The surface that this antibody Fv covers on the Bacillota twitching motility protein PilT takes in the N-terminal strand and its neighbours, the ends of nearby helices, and the loops that follow them. It mixes hydrophobic side chains with charges of both signs.

Target sequence: MIKIIYGAKGSGKTKKIIEMANDSIAKELGDIVFIADTSRYIHEIKYQIRFTNTKESNIKSEDGFIGFIQGMQEANYDIRLFFIDGLARMIGKSIAEMKSCFDRLIQISNKTEATFVLTISEDYEKLPDFIKQFIDKKD

Starting binder: VH: QVQLVQSGAEVKKPGASVKVSCKASGYNFNMYEMHWVRQAPGQGLEWMGYIRPYSGSTKYNEKFRGKATMTSDTSASTAYMELSSLRSDDTAVYYCARGDDLDTYFDYWGQGTTVTVSS VL: DIVMTQSPSTLSASVGDRVTITCKASQDISNALAWYQQKPGKAPKLLISDASTRQSGVPSRFSGSGSGTEFTLTISSLQPDDFATYFCQQQRKYKYTFGQGTKLEIK

Binder residues are marked HC for the heavy chain or LC for the light chain, unmarked residues belong to the target, and numbering is sequential along each chain. Every structure and binding outcome here is a computational prediction rather than a measurement. Each round makes replacements in the baseline, the best design so far.

## Round 1: HC position 27

Problem: HC Tyr27, in CDR-H1, only grazes the target's Asp136 and Lys138. Should HC p.Tyr27Ile be considered a gain-of-binding variant?

Solution: No, it is predicted to lose much of its binding, and no reliable complex emerges. Such slight contacts do not explain this; the ring may support the loop's shape.

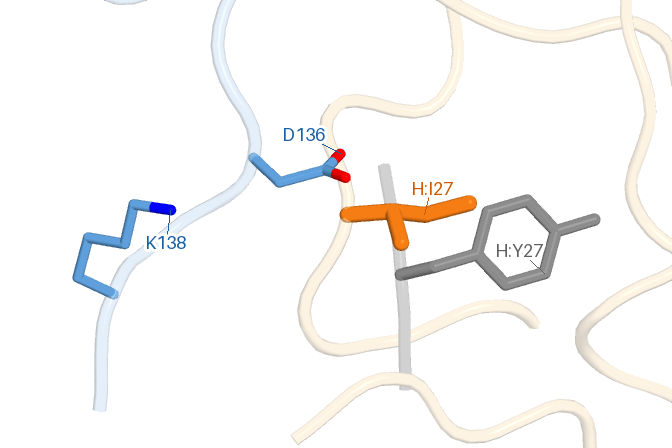
HC p.Tyr27Ile, with the old side chain in gray, the new one in orange, and target Asp136 and Lys138 in blue. These views use one predicted model apiece and draw its polar contacts as dashes; the text follows the consensus of the predictions, so the two can differ.

## Round 2: Two rings and a charge

Problem: HC Tyr27 grazes Asp136 and Lys138, HC Tyr54 in CDR-H2 rests against Met1, and LC Asp50 in CDR-L2 forms a salt bridge with Lys27. Do HC p.Tyr27Phe, HC p.Tyr54Trp and LC p.Asp50Gly together strengthen binding?

Solution: No, predicted binding gets far weaker, and the binder's placement becomes uncertain. The missing charge or the bulkier ring could be responsible, but the effects cannot be separated.

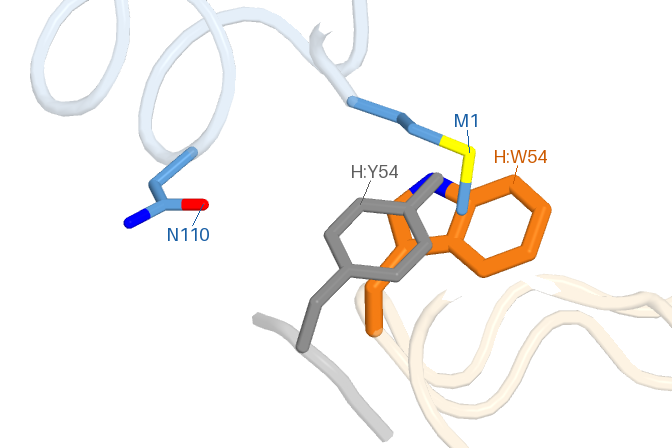
HC p.Tyr54Trp beside target Met1 and Asn110.

## Round 3: Three hydrophobic replacements

Problem: In CDR-H3, HC Leu102 lies against Lys3, Leu81 and Thr115, while HC Thr104 brushes Lys27 and Leu29. LC Ser30, in CDR-L1, just reaches Ala26. Would a variant with HC p.Leu102Phe, HC p.Thr104Val and LC p.Ser30Leu bind less well than the baseline?

Solution: Yes, it is expected to bind less well. HC Phe102 additionally reaches Met20, Phe83 and Val117, and LC Leu30 settles on Ala26, but HC Val104 makes no lasting contact. Although hydrogen bonds appear elsewhere, HC Asp101 loses its salt bridge to Lys3 and LC Arg92 its packing against Ala26. The added bulk may displace neighbours.

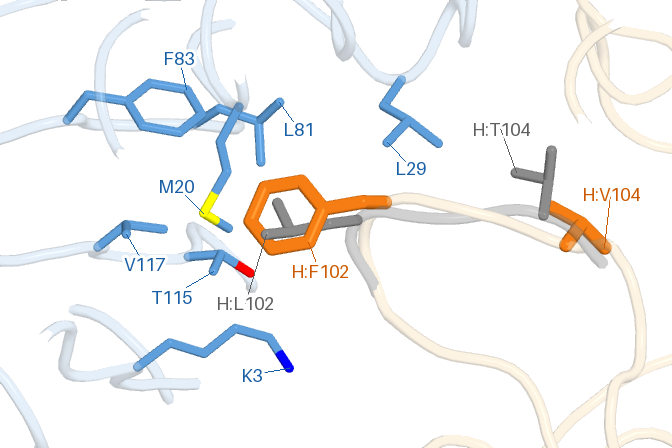
HC p.Leu102Phe and HC p.Thr104Val with target Lys3, Met20, Leu29, Leu81 and Phe83.

## Round 4: HC position 54

Problem: HC Tyr54 leans on Met1. Should HC p.Tyr54Phe, which removes only the hydroxyl, count as a gain-of-binding variant?

Solution: No, the predicted effect is neutral, and the baseline stays. The ring now meets Ile106, while HC Arg52 takes up packing against Met1. The hydroxyl seems dispensable, with one hydrophobic contact traded for another.

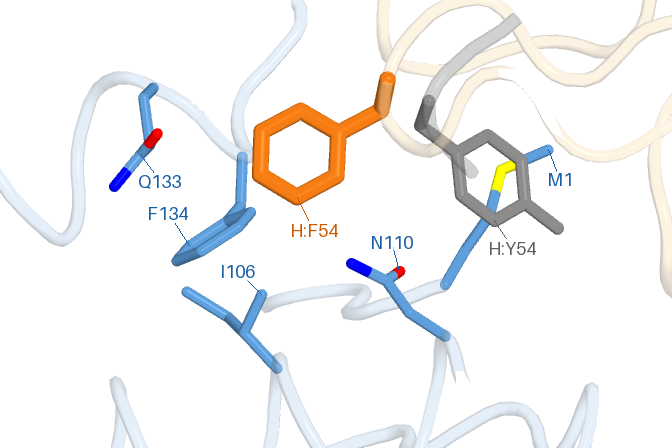
HC p.Tyr54Phe among target Met1, Ile106, Asn110 and Phe134.

## Round 5: LC position 93

Problem: LC Lys93, in CDR-L3, makes only glancing contact with Glu28. Does LC p.Lys93Val strengthen binding?

Solution: No, computed binding gets much weaker, with no dependable arrangement of the partners. Positive charge near Glu28 may help, or the β-branched valine may distort the loop.

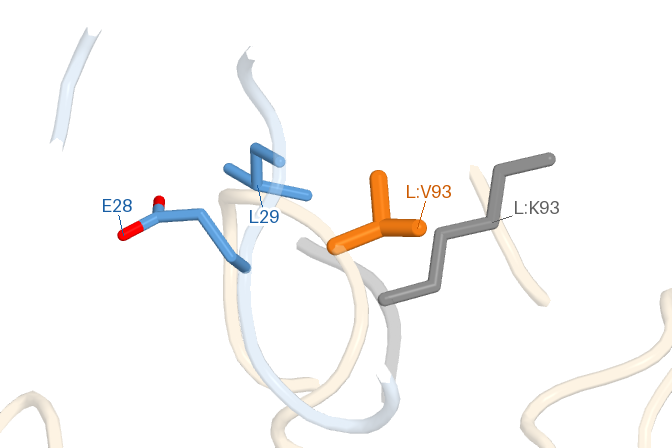
LC p.Lys93Val near target Glu28 and Leu29.

## Round 6: HC position 28

Problem: HC Asn28, in CDR-H1, hydrogen-bonds to the backbone of Gln133, and its own backbone bonds to Asp136. Would HC p.Asn28His bind less well than the baseline?

Solution: Yes, far less well in the prediction, which yields no trustworthy complex. A histidine ring probably fits poorly where the small amide approaches the target's backbone.

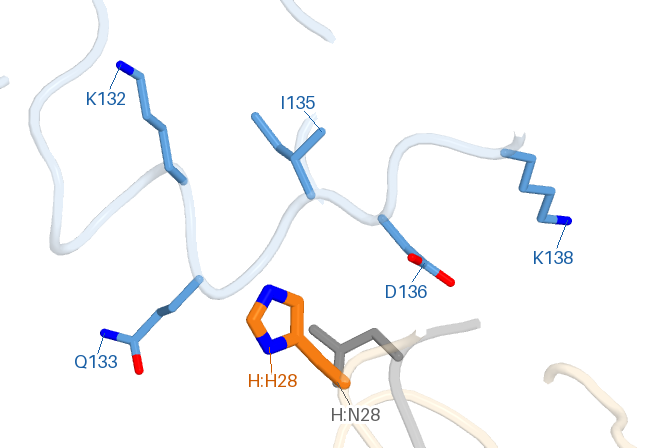
HC p.Asn28His with target Gln133, Ile135 and Asp136.

## Round 7: CDR-L1 and CDR-L3

Problem: LC Ala32 touches Ala26 and Lys27, and LC Gln91 lies against Lys27. LC Arg92 packs against Ala26 and Glu28, hydrogen-bonds to both backbones, and forms a salt bridge with Glu28. Do LC p.Ala32Val, LC p.Gln91Asp and LC p.Arg92Thr make a gain-of-binding variant?

Solution: No, predicted binding falls steeply, and the binder cannot be placed reliably. Threonine lacks arginine's reach and charge, making it a plausible cause, though the other replacements may contribute.

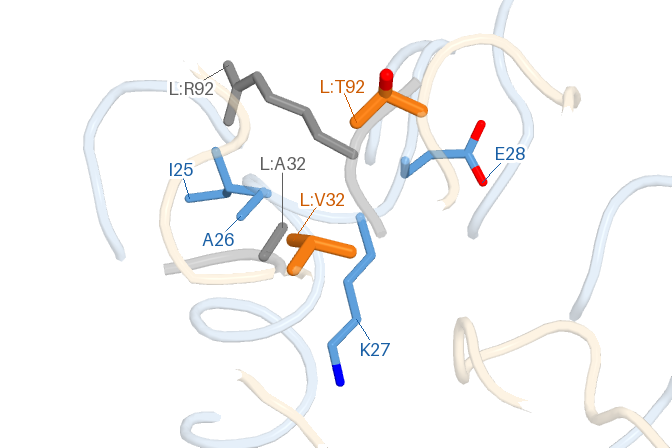
LC p.Arg92Thr and LC p.Ala32Val beside target Ala26, Lys27 and Glu28.

## Round 8: HC position 31

Problem: HC Met31, in CDR-H1, nestles among Met1, Phe134, Ile135 and Asp136. Does HC p.Met31Leu strengthen binding?

Solution: Yes, it strengthens predicted binding and enters the baseline. Leucine keeps the same partners, while HC Asn28 loses its hydrogen bond to Gln133, so the contacts do not explain the gain. Perhaps the less flexible leucine gives up less freedom on settling into this largely hydrophobic patch.

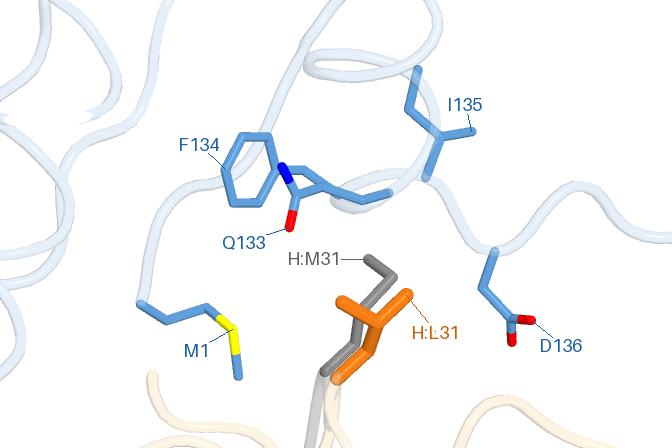
HC p.Met31Leu against target Met1, Phe134, Ile135 and Asp136.

## Round 9: CDR-H3 and CDR-L1

Problem: HC Asp100 forms a salt bridge with Lys3, HC Leu102 contacts Lys3, Leu81 and Thr115, and LC Asn31 skims Ala26. Would a variant with HC p.Asp100Arg, HC p.Leu102Val and LC p.Asn31Trp bind less well than the baseline?

Solution: Yes, it is predicted to bind far less well, with no settled position. Arginine may repel Lys3, valine may fall short, and tryptophan may crowd the interface, but none is tested alone.

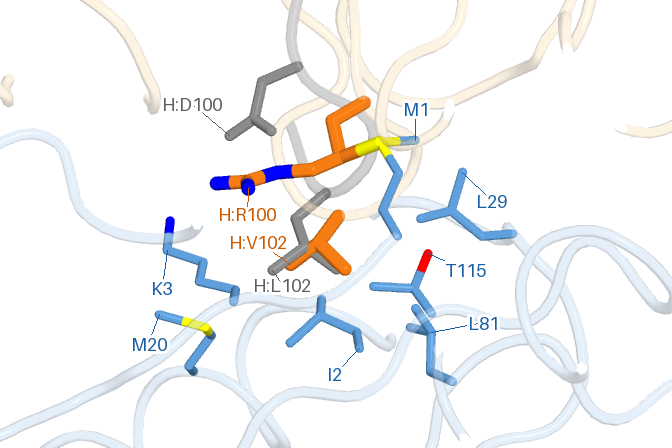
HC p.Leu102Val and HC p.Asp100Arg with target Lys3, Leu81 and Thr115.

## Round 10: An isomer at HC position 31

Problem: HC Leu31 now sits against Met1, Phe134, Ile135 and Asp136. Should HC p.Leu31Ile be considered a gain-of-binding variant?

Solution: No, the computed loss is large, and the complex is uncertain. Since methionine and leucine both fit, branching next to the backbone is the likely difficulty. Hydrophobicity alone appears insufficient.

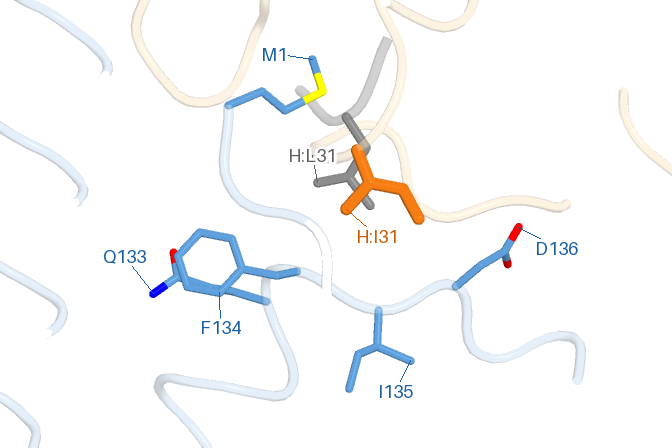
HC p.Leu31Ile beside target Met1, Phe134, Ile135 and Asp136.

## Round 11: LC position 91

Problem: LC Gln91, in CDR-L3, rests on Lys27. Does LC p.Gln91Arg strengthen binding?

Solution: No, modelled binding gets far weaker, leaving no reliable contacts to inspect. A longer, positive side chain probably crowds or repels the lysine.

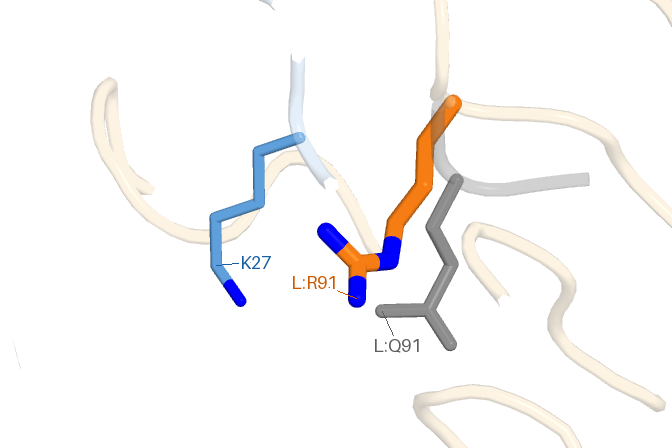
LC p.Gln91Arg next to target Lys27.

## Round 12: HC position 103

Problem: HC Asp103, in CDR-H3, forms a salt bridge with Lys27. Would HC p.Asp103Leu bind less well than the baseline?

Solution: No, it is predicted to bind better, and it is carried forward. HC Leu103 holds Lys27 through a backbone hydrogen bond, and HC Asn28 regains its bond to Gln133. Meanwhile, HC Asp101 loses its salt bridge to Lys3, and HC Leu102 leaves Thr115. Because LC Asp50 also pairs with Lys27, stripping water from a second carboxylate may cost more than its bridge returns.

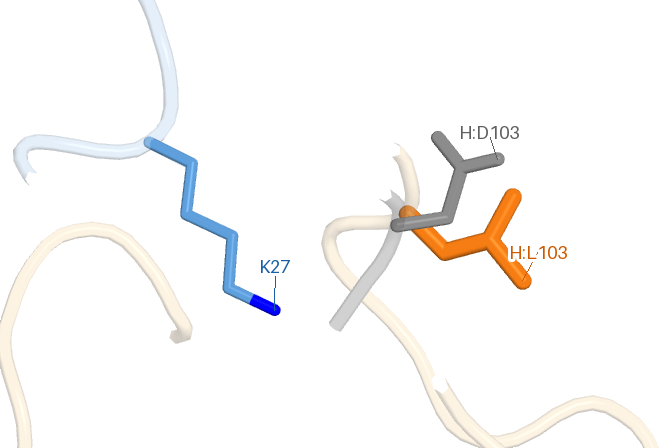
HC p.Asp103Leu next to target Lys27.

## Round 13: LC position 32

Problem: LC Ala32, in CDR-L1, now packs only against Ala26. Should LC p.Ala32Phe count as a gain-of-binding variant?

Solution: No, predicted binding drops sharply, and no convincing complex forms. There is probably little room here, which is also consistent with the result for the valine-containing variant in round 7.

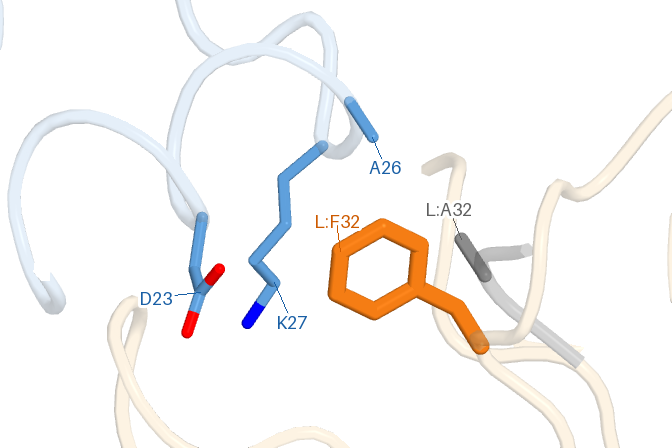
LC p.Ala32Phe with target Asp23, Ala26 and Lys27.

## Round 14: CDR-H2 and CDR-H3

Problem: In the current baseline, HC Tyr54 touches Asn110 and HC Ser57 touches Glu113. HC Asp101 forms a salt bridge with Arg80 and a hydrogen bond with Thr115. Do HC p.Tyr54Phe, HC p.Ser57His and HC p.Asp101Val together strengthen binding?

Solution: Yes, they strengthen predicted binding, and all three are kept. HC Phe54 lies against Ile106 and Phe134, and HC Val101 against Met1. HC His57 packs against Glu113 and hydrogen-bonds to it and to the backbone of Asn110. HC Thr104 gains packing with Leu29, while HC Arg52 loses its bond to the backbone of Glu113.

Better hydrophobic coverage and histidine's longer reach may both help. HC p.Tyr54Phe alone is neutral on the earlier baseline, and no single replacement can take the credit.

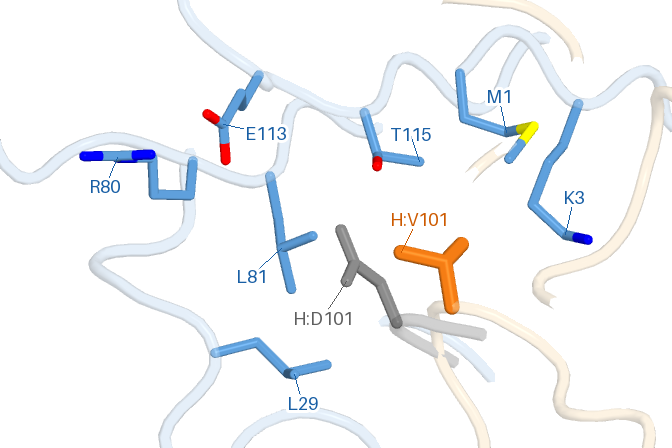
HC p.Asp101Val among target Met1, Lys3, Arg80 and Thr115.

## What this target wants

The best design comes from round 14 and is predicted to bind far better than the start. It carries HC p.Met31Leu, HC p.Tyr54Phe, HC p.Ser57His, HC p.Asp101Val and HC p.Asp103Leu, with the LC unchanged.

Final binder: VH: QVQLVQSGAEVKKPGASVKVSCKASGYNFNLYEMHWVRQAPGQGLEWMGYIRPFSGHTKYNEKFRGKATMTSDTSASTAYMELSSLRSDDTAVYYCARGDVLLTYFDYWGQGTTVTVSS VL: DIVMTQSPSTLSASVGDRVTITCKASQDISNALAWYQQKPGKAPKLLISDASTRQSGVPSRFSGSGSGTEFTLTISSLQPDDFATYFCQQQRKYKYTFGQGTKLEIK

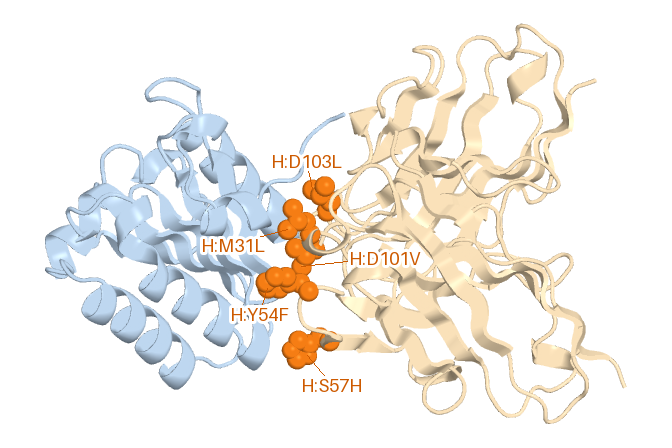
The whole final complex, with the target in pale blue, the binder in pale orange, and side chains that differ from the start as orange spheres.

The predictions favor hydrophobic side chains of particular shapes: HC Leu31 on Phe134 and Ile135, HC Phe54 on Ile106 and Phe134, HC Val101 on Met1, and HC Leu102 on Leu81 and Phe83. They also prefer leucine to aspartate at HC position 103.

Around these, they favor matched charges, pairing HC Asp100 with Lys3, LC Asp50 with Lys27, and LC Arg92 with Glu28. Hydrogen bonds join HC Asn28 and HC Tyr32 to Asp136, and HC His57 to Asn110 and Glu113.

They disfavor isoleucine at HC position 31, histidine at HC position 28, bulk at LC position 32 and arginine at LC position 91. They also favor keeping HC Tyr27 and LC Lys93, however little these touch the target.